Designing a nanobody against a TfoX/Sxy family protein

The target is a TfoX/Sxy family protein: MNSTPRLLHDRFLFDAAFNEVRDIDAPVHEGAMFGCPAAFVGRHIAFCVYGSGLGIKLPAERAAALVQSGRAFAFQPYGRSAMNEWVELRIERDRVDEIAPVLAEAIRFAQRDQSGA

The starting nanobody, numbered sequentially rather than by an antibody scheme: EVQLVESGGGLVQPGGSLTLSCAASGFTVSDYDMAWYRQAPGKKRELVAAILENDDPIYMDSVKGRFTISRDNAKNSVYLQMNSLRAEDTAVYYCARFGLSSSRLISWGQGTLVTVSS

Backbone model:
């Protein structure tokens, strides 16, 4: 789709993040969201790489707490309004193991959103 | 001062069991996601299991059904019950606190060695 911005997404960062949690007890798989490499449970996205940052989908109260504490940025892909179930984390790829629990939480959140057919 | 002190490591035969303990001080364990990581010689550190603030446990596939993570809020402690141990479980095990709402993303203990050998 040519409407997708030509922002270069850090594939190595995504691979590092996915490798930390690929063996989680949940059916996580790779995919893409508007050209961003992403991790999914079924049709529900858990996290992605947008540019040089990790977009992570979490319950709104968890996302708000992270932004309020200054540990994450609001996730605003393509310059859009902040998404209230999302945060952006900036972390070097060699330190991604330190956020493995939050990536796992996003996978569990995506798994719990399987309530629809 | 945040401290995490692991104990319970040792030498055990394959098929055996160990319970690892993590005594926390300087914070309340129920306020944080807690995790166990391990690092085998020559390998990178890896997540083993996590217990979220809401007591929801998460396991890596390699340990599911054999390991159980739990939290005892009265003792301010986290545990890892390890059953059916295998040689590949040999590693230094680290207790970790993930502090999304703190100034640190993660705090580590000093580690406890588990050796599974016949």

All structures and binding outcomes here come from computation, and none has been measured.

1. Problem: The first design changes aspartate 56 to phenylalanine in the binder's CDR2 loop, where Asp56 forms a salt bridge with target Arg108. Does it gain or lose affinity? Solution: It loses predicted affinity, and no reliable bound pose emerges. Giving up the charge pair is a plausible cause. The starting nanobody remains the template, the best design so far.

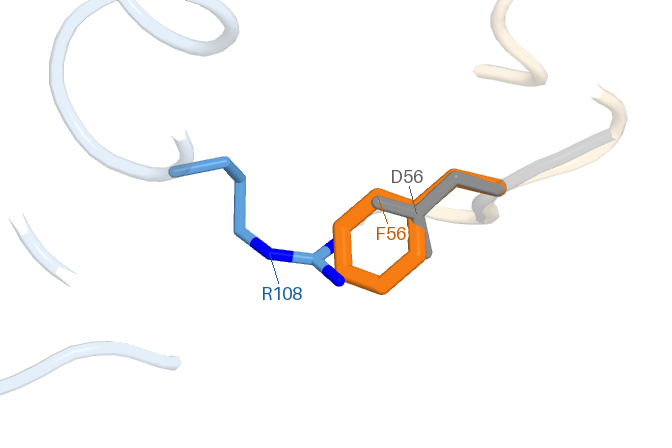
Aspartate 56 to phenylalanine, overlaid on the earlier pose near target Arg108, with the old side chain gray, the new one orange and the target blue. Each close-up shows one of several predicted models, with close polar atoms joined by dashes; only those that persist from model to model count as bonds in the text.

2. Problem: In CDR2, Asp56 pairs with target Arg108, while Ile58 rests against target Ile24, Ala104 and Arg108. If we change aspartate 56 to tyrosine and isoleucine 58 to tyrosine, does the binder hold on any differently? Solution: Yes, its modelled hold weakens, and its placement becomes uncertain. Lost charge or added bulk could be responsible, and neither replacement is kept.

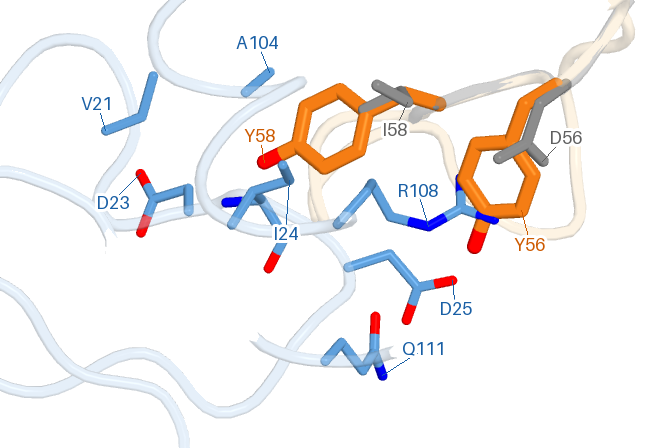
Aspartate 56 and isoleucine 58 to tyrosines, overlaid on the earlier pose near target Ile24, Ala104 and Arg108.

3. Problem: Phe98 in CDR3 touches Ile99 and Val102 on a target helix. How would you describe the impact of changing phenylalanine 98 to tryptophan? Solution: Positive, by prediction. Trp98 keeps both contacts, reaches target Leu66 and hydrogen bonds to the backbone of target Glu98. The larger ring and its NH donor apparently outweigh the loss of CDR2 contacts with target Ile24 and Asp25. This becomes the template.

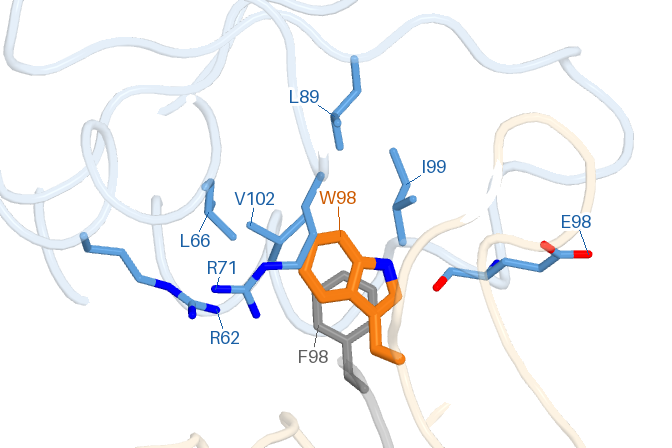
Phenylalanine 98 to tryptophan, among target Leu66, Glu98, Ile99 and Val102.

4. Problem: Leu105 in CDR3 now lies against target Ile91. Should changing leucine 105 to methionine be avoided? Solution: Not necessarily; predicted binding is about the same. Met105 touches target Ile99 instead, while binder Trp98 lets go of that residue. This looks like an even trade of hydrophobic contacts, and the template keeps leucine.

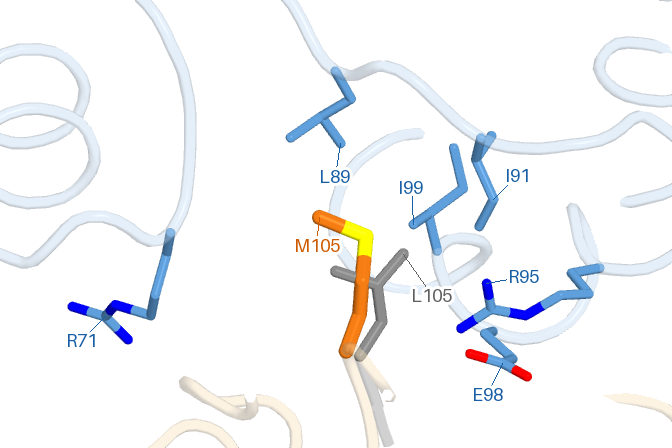
Leucine 105 to methionine, near target Ile91 and Ile99.

5. Problem: Ala50 in CDR2 sits against target Pro101. Does changing alanine 50 to arginine disrupt association? Solution: Yes, severely in the model, which finds no dependable pose. A long, charged side chain probably cannot fit where a methyl group meets the target helix. Alanine stays.

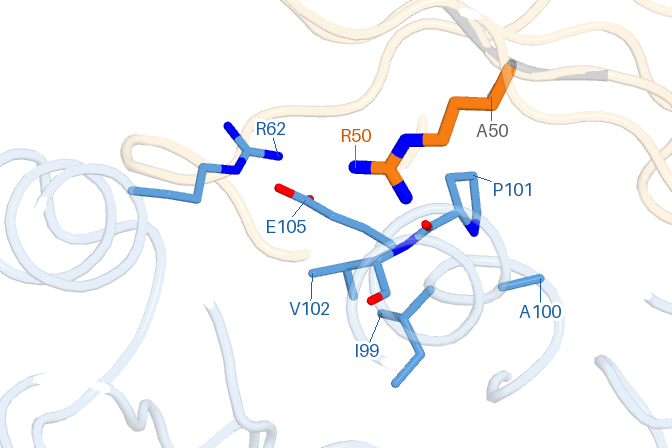
Alanine 50 to arginine, overlaid on the earlier pose near target Pro101 and Val102.

6. Problem: Binder Trp98 contacts target Leu66, Ile99 and Val102 and bonds to the Glu98 backbone. Does changing tryptophan 98 to asparagine gain or lose affinity? Solution: Predicted affinity falls sharply, leaving no convincing bound arrangement. A small polar amide presumably cannot cover this hydrophobic patch as either aromatic ring does. Tryptophan stays.

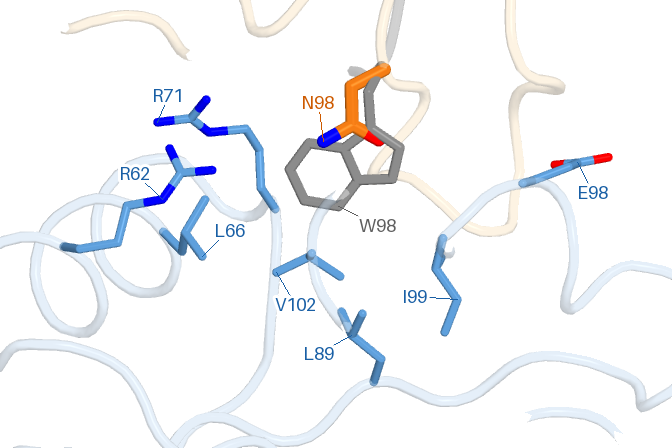
Tryptophan 98 to asparagine, overlaid on the earlier pose near target Leu66, Ile99 and Val102.

7. Problem: Binder Leu105 touches target Ile91. If we change leucine 105 to tyrosine, does the binder hold on any differently? Solution: Yes, it is predicted to hold on better. Tyr105 lies across target Leu89, Arg90, Ile91 and Ile99 and hydrogen bonds to the Arg90 backbone, while its own backbone bonds to target Glu98. Binder Arg104 gains a salt bridge to that glutamate, though Trp98 loses target Ile99. A ring with a polar tip seems to suit this mix of hydrophobic side chains and exposed backbone. Tyr105 joins the template.

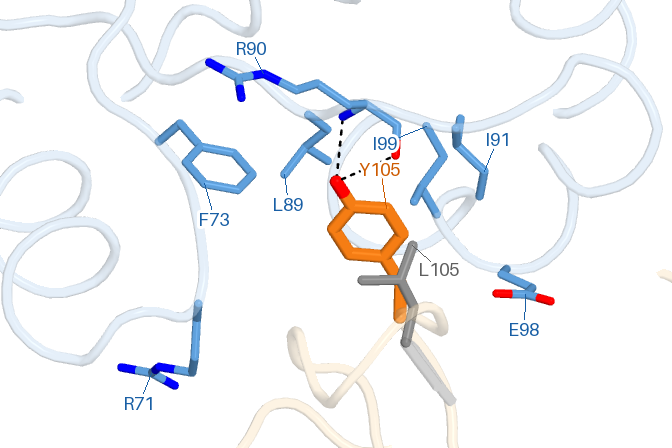
Leucine 105 to tyrosine, beside target Leu89, Arg90, Ile91 and Ile99.

8. Problem: Arg104 in CDR3 pairs with target Glu98 but also sits near the positive target Arg95. What is the impact of changing arginine 104 to threonine? Solution: Negligible, the model suggests. Thr104 makes no lasting target contact, so removing an attraction and a repulsion together may cancel out. The template is unchanged.

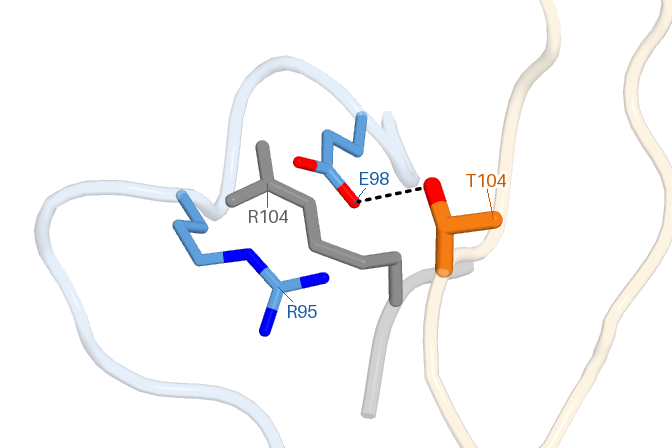
Arginine 104 to threonine, near target Arg95 and Glu98.

9. Problem: Ala35 in CDR1 grazes target Pro101, and Ile58 in CDR2 meets target Ala104, Glu105 and Arg108. Should changing alanine 35 to leucine together with isoleucine 58 to valine be avoided? Solution: Yes, computed binding drops steeply, with no trustworthy pose. Leucine may crowd the helix, or valine may fall short of it, but their effects cannot be separated. Both are discarded.

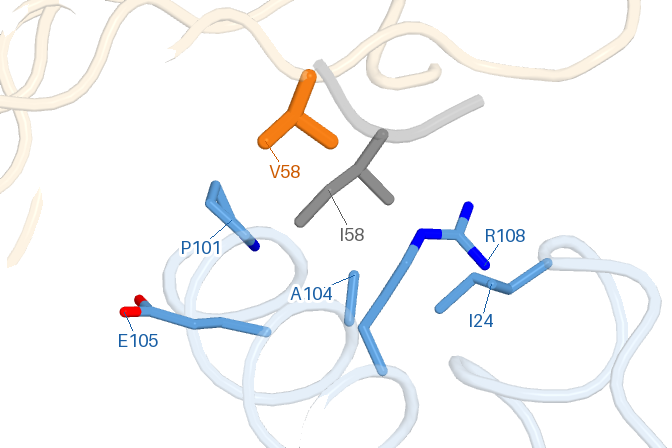
Isoleucine 58 to valine, near target Ala104, Glu105 and Arg108.

10. Problem: Glu53 in CDR2 forms salt bridges with target Arg62 and Arg71, while binder Tyr105 covers the target patch around Ile91. Does changing glutamate 53 to aspartate and tyrosine 105 to leucine disrupt association? Solution: Yes, predicted association suffers greatly. Asp53 scarcely reaches target Arg62, and Leu105 rests only on target Arg71. Design 7 already favors tyrosine over leucine, and the shorter acid may add to the cost. The template stands.

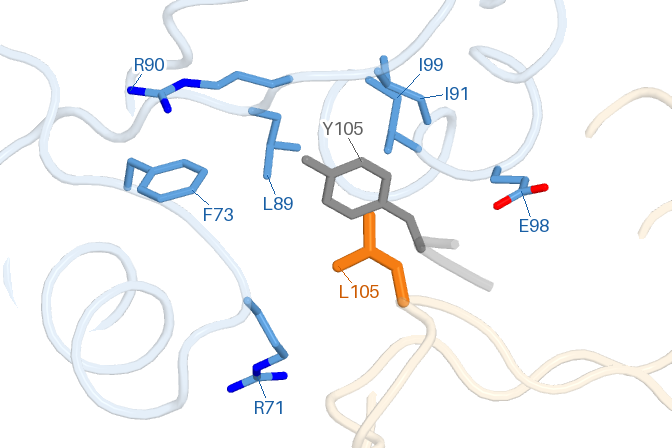
Tyrosine 105 to leucine, near target Arg71, Arg90 and Ile91.

11. Problem: Asp33 in CDR1 pairs with target Arg62, close to the similarly negative target Glu105. Does changing aspartate 33 to tyrosine gain or lose affinity? Solution: It loses a great deal of predicted affinity. Tyr33 touches and hydrogen bonds to target Glu105, but the salt bridge disappears, as does binder Leu47's contact with target Pro101. The charge pair appears to be worth more than the new contacts, and Asp33 stays.

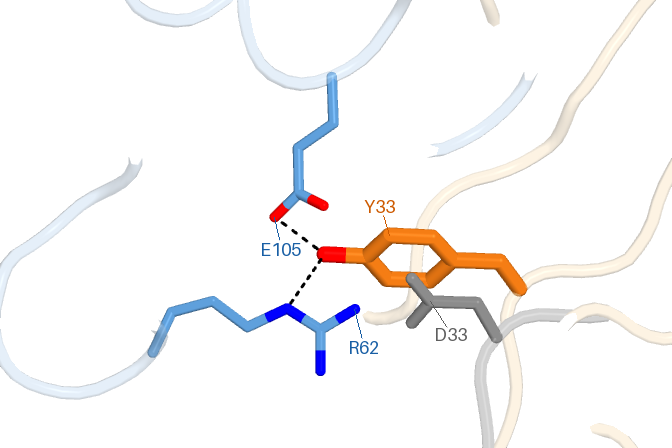
Aspartate 33 to tyrosine, beside target Arg62 and Glu105.

12. Problem: Binder Tyr105 spans target Leu89, Arg90, Ile91 and Ile99. If we change tyrosine 105 to arginine, does the binder hold on any differently? Solution: Yes, its computed grip loosens. Arg105 takes over the salt bridge to target Glu98 from binder Arg104, but lies against the positive target Arg95. Leaving the hydrophobic patch for a like-charged neighbor is probably a poor exchange. Tyrosine stays.

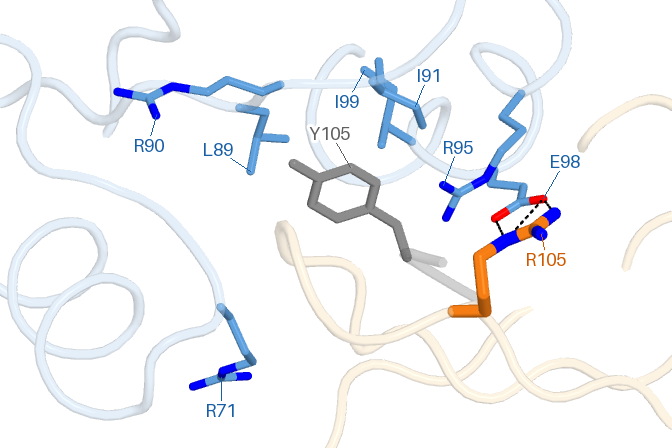
Tyrosine 105 to arginine, near target Ile91, Arg95 and Glu98.

13. Problem: Asp31 in CDR1 only brushes target Arg71. How would you describe the impact of changing aspartate 31 to glutamate? Solution: Negligible, as modelled. Glu31 makes the same marginal contact, so the extra reach seems to add little at this edge. The template keeps aspartate.

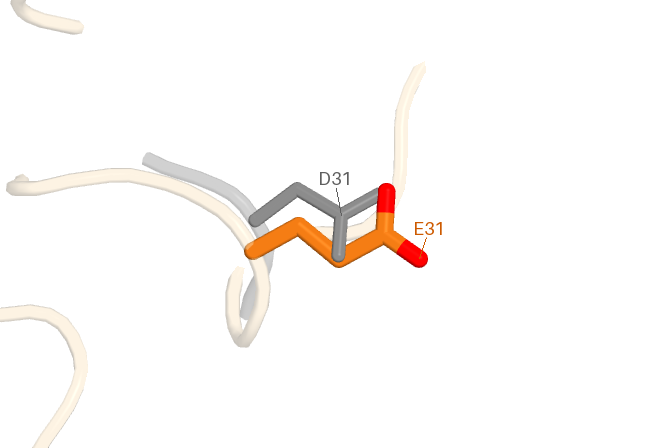
Aspartate 31 to glutamate, with no target residue near enough to draw.

14. Problem: In CDR3, Trp98 touches target Leu66, Pro101 and Val102 and bonds to the Glu98 backbone, while Leu100 leans on target Arg71. Should changing tryptophan 98 to phenylalanine along with leucine 100 to alanine be avoided? Solution: Yes, predicted binding drops. Phe98 meets target Ile99 and Val102 without the hydrogen bond, and Ala100 has no stable partner. Binder Arg104 and Tyr105 lose their bonds to target Glu98, although Ser102 gains one to target Gly70. Design 3 suggests the smaller ring is at least partly responsible. Neither replacement is kept.

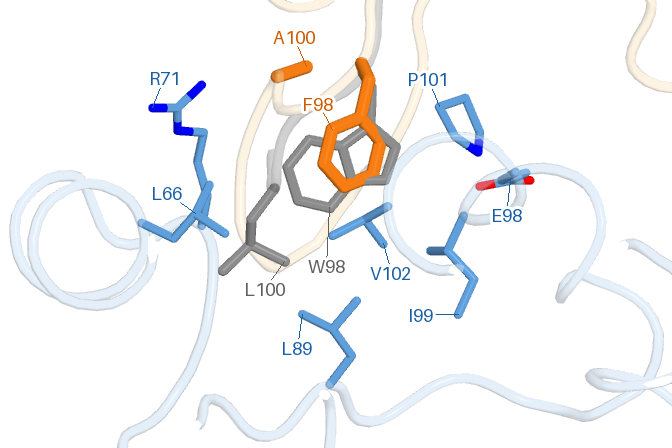
Tryptophan 98 to phenylalanine and leucine 100 to alanine, near target Leu66, Arg71 and Val102.

15. Problem: In CDR3, Gly99 lightly touches target Arg71, and Tyr105 covers target Leu89 through Ile91. Does changing glycine 99 to lysine and tyrosine 105 to leucine disrupt association? Solution: Yes, modelled association is far weaker. Lys99 finds no consistent partner, and Leu105 only skims target Arg95 and Glu98. Gains elsewhere, including a salt bridge from binder Arg45 to target Asp97, do not compensate. Losing tyrosine likely matters, and replacing glycine may also strain the loop. The template stands.

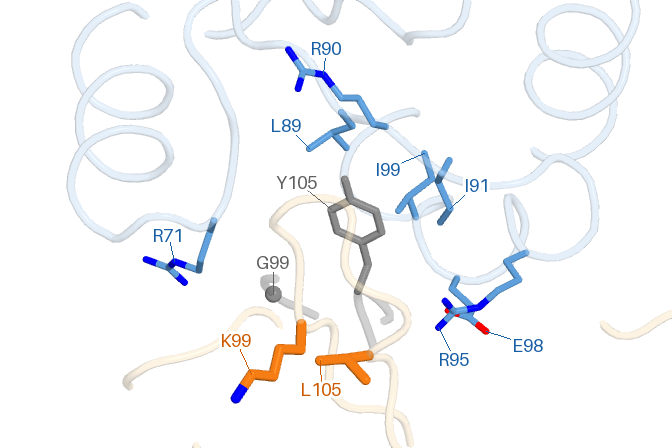
Glycine 99 to lysine and tyrosine 105 to leucine, near target Arg71, Ile91 and Glu98.

16. Problem: Binder Glu53 bridges target Arg62 and Arg71, and binder Tyr105 lies along target Arg90 and its neighbors. Does changing glutamate 53 to threonine and tyrosine 105 to leucine gain or lose affinity? Solution: The predicted loss is large. Thr53 hardly contacts target Arg62, and Leu105 touches only target Glu98. As in design 10, the salt bridges and the aromatic contacts vanish together, so both losses may contribute. Neither replacement carries forward.

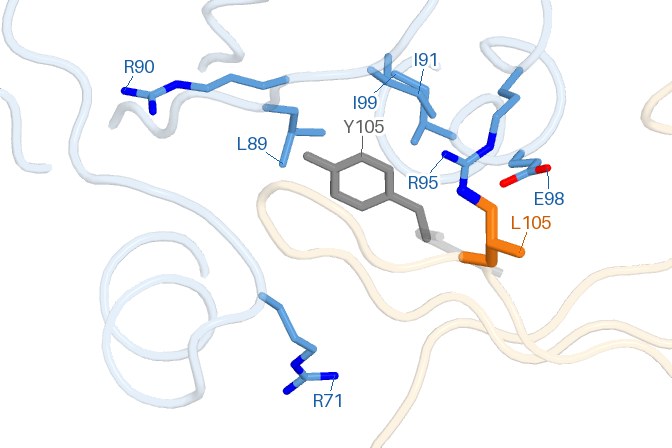
Tyrosine 105 to leucine, near target Arg90, Ile91 and Glu98.

17. Problem: Leu52 in CDR2 rests on target Glu105. If we change leucine 52 to isoleucine, does the binder hold on any differently? Solution: Not really; the prediction is much as before. Ile52 keeps the contact, probably because the two side chains are so alike. Binder Asp55 gains salt bridges to target Arg108 and Arg112, and the contacts do not explain why these bring no benefit. Leucine stays.

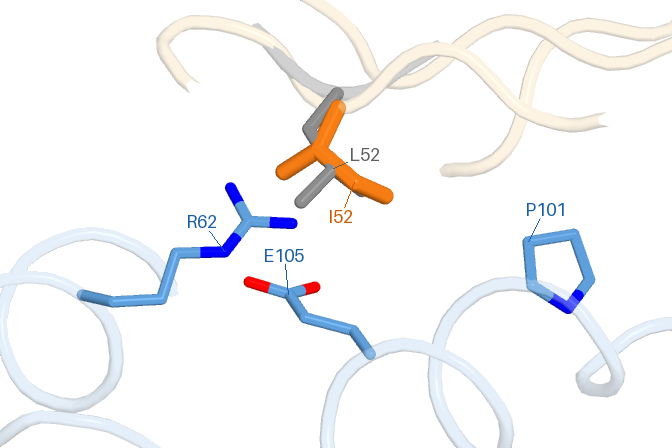
Leucine 52 to isoleucine, near target Arg62, Pro101 and Glu105.

18. Problem: In CDR3, Leu100 contacts target Arg71, and Arg104 pairs with target Glu98 near Arg95. What is the impact of changing leucine 100 to serine and arginine 104 to threonine? Solution: Positive, according to the model. Ser100 just grazes target Arg71, while Thr104 takes over target Leu89 from Tyr105. The tyrosine gains target Arg95, Glu98 and a bond to the Glu92 backbone, though binder Trp98 and Ser103 each lose a hydrogen bond. Thr104 alone is neutral in design 8, so serine or the combination may let the loop settle more favorably. Both enter the template.

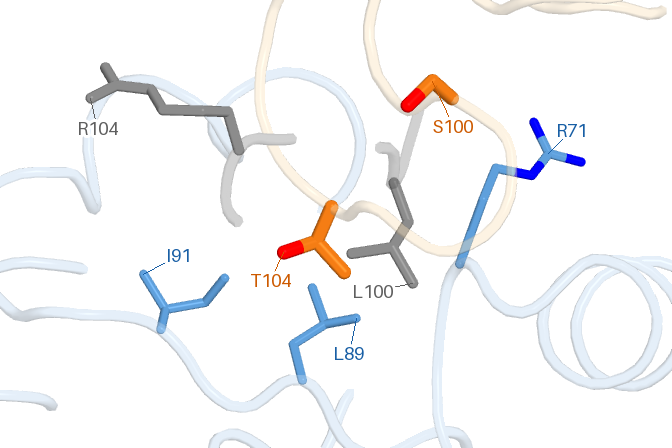
Leucine 100 to serine and arginine 104 to threonine, with the old binder overlaid on the new pose near target Arg71, Leu89 and Ile91.

19. Problem: In CDR3, Ser102 skims target Ser69, Gly70 and Arg71, while Ile106 touches target Glu98 and bonds to it through its own backbone. Should changing serine 102 to asparagine and isoleucine 106 to alanine be avoided? Solution: No, the pair boosts predicted binding. Asn102 forms a backbone-to-backbone hydrogen bond with target Ser69, and Ala106 preserves both interactions with target Glu98. Binder Ile58 and Trp98 also pick up target Arg108 and Ile99, respectively. Better seating of the loop is plausible, though neither replacement can be credited alone. Both are kept.

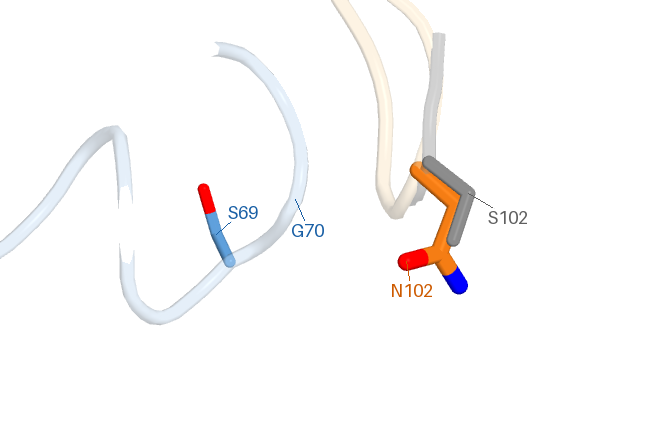
Serine 102 to asparagine, beside target Ser69 and Gly70.

Design 19 is the best overall, and its predicted binding is far better than that of the starting nanobody, with a confidently modelled interface. It carries Trp98, Ser100, Asn102, Thr104, Tyr105 and Ala106, all in CDR3.

Its sequence: EVQLVESGGGLVQPGGSLTLSCAASGFTVSDYDMAWYRQAPGKKRELVAAILENDDPIYMDSVKGRFTISRDNAKNSVYLQMNSLRAEDTAVYYCARWGSSNSTYASWGQGTLVTVSS

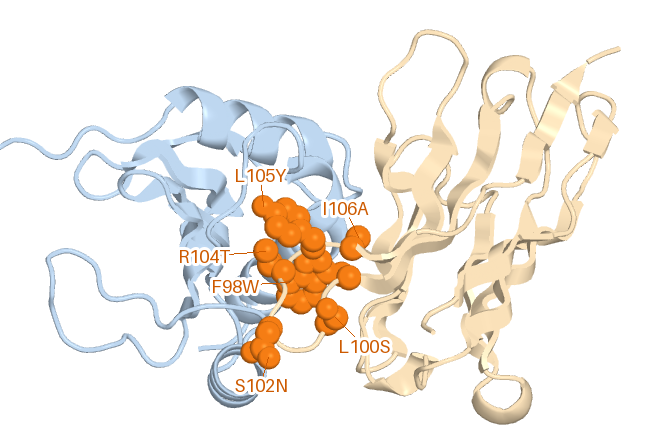
The final complex, with the target pale blue, the binder pale orange and the side chains that differ from the start as orange spheres.

What does this target want from a binder? The predictions favor two aromatic anchors in CDR3. Tryptophan at 98 covers the hydrophobic surface of target Leu66, Ile99, Pro101 and Val102, and tyrosine at 105 lies against target Ile91 while bonding to nearby backbone. Around them, the favored loop has small or polar residues at 100, 102, 104 and 106, adopted in pairs, and makes backbone hydrogen bonds to target Ser69, Gly70 and Glu98.

Outside CDR3, the predictions favor keeping the binder's acids at 33 and 56, and probably 53, facing the target's arginines, with aliphatic side chains at 52 and 58. The framework also contributes, though it is never varied: binder Lys44, Arg45 and Lys64 pair with target Glu20, Asp97 and Asp25, respectively, and binder Leu47 and Met60 add packing.

The models disfavor aromatic rings in place of Asp33 or Asp56, a small polar residue at 98, and leucine or arginine at 105. They also argue against bulk opposite target Pro101, most directly at binder position 50 and possibly at 35, where alanine is the safer choice.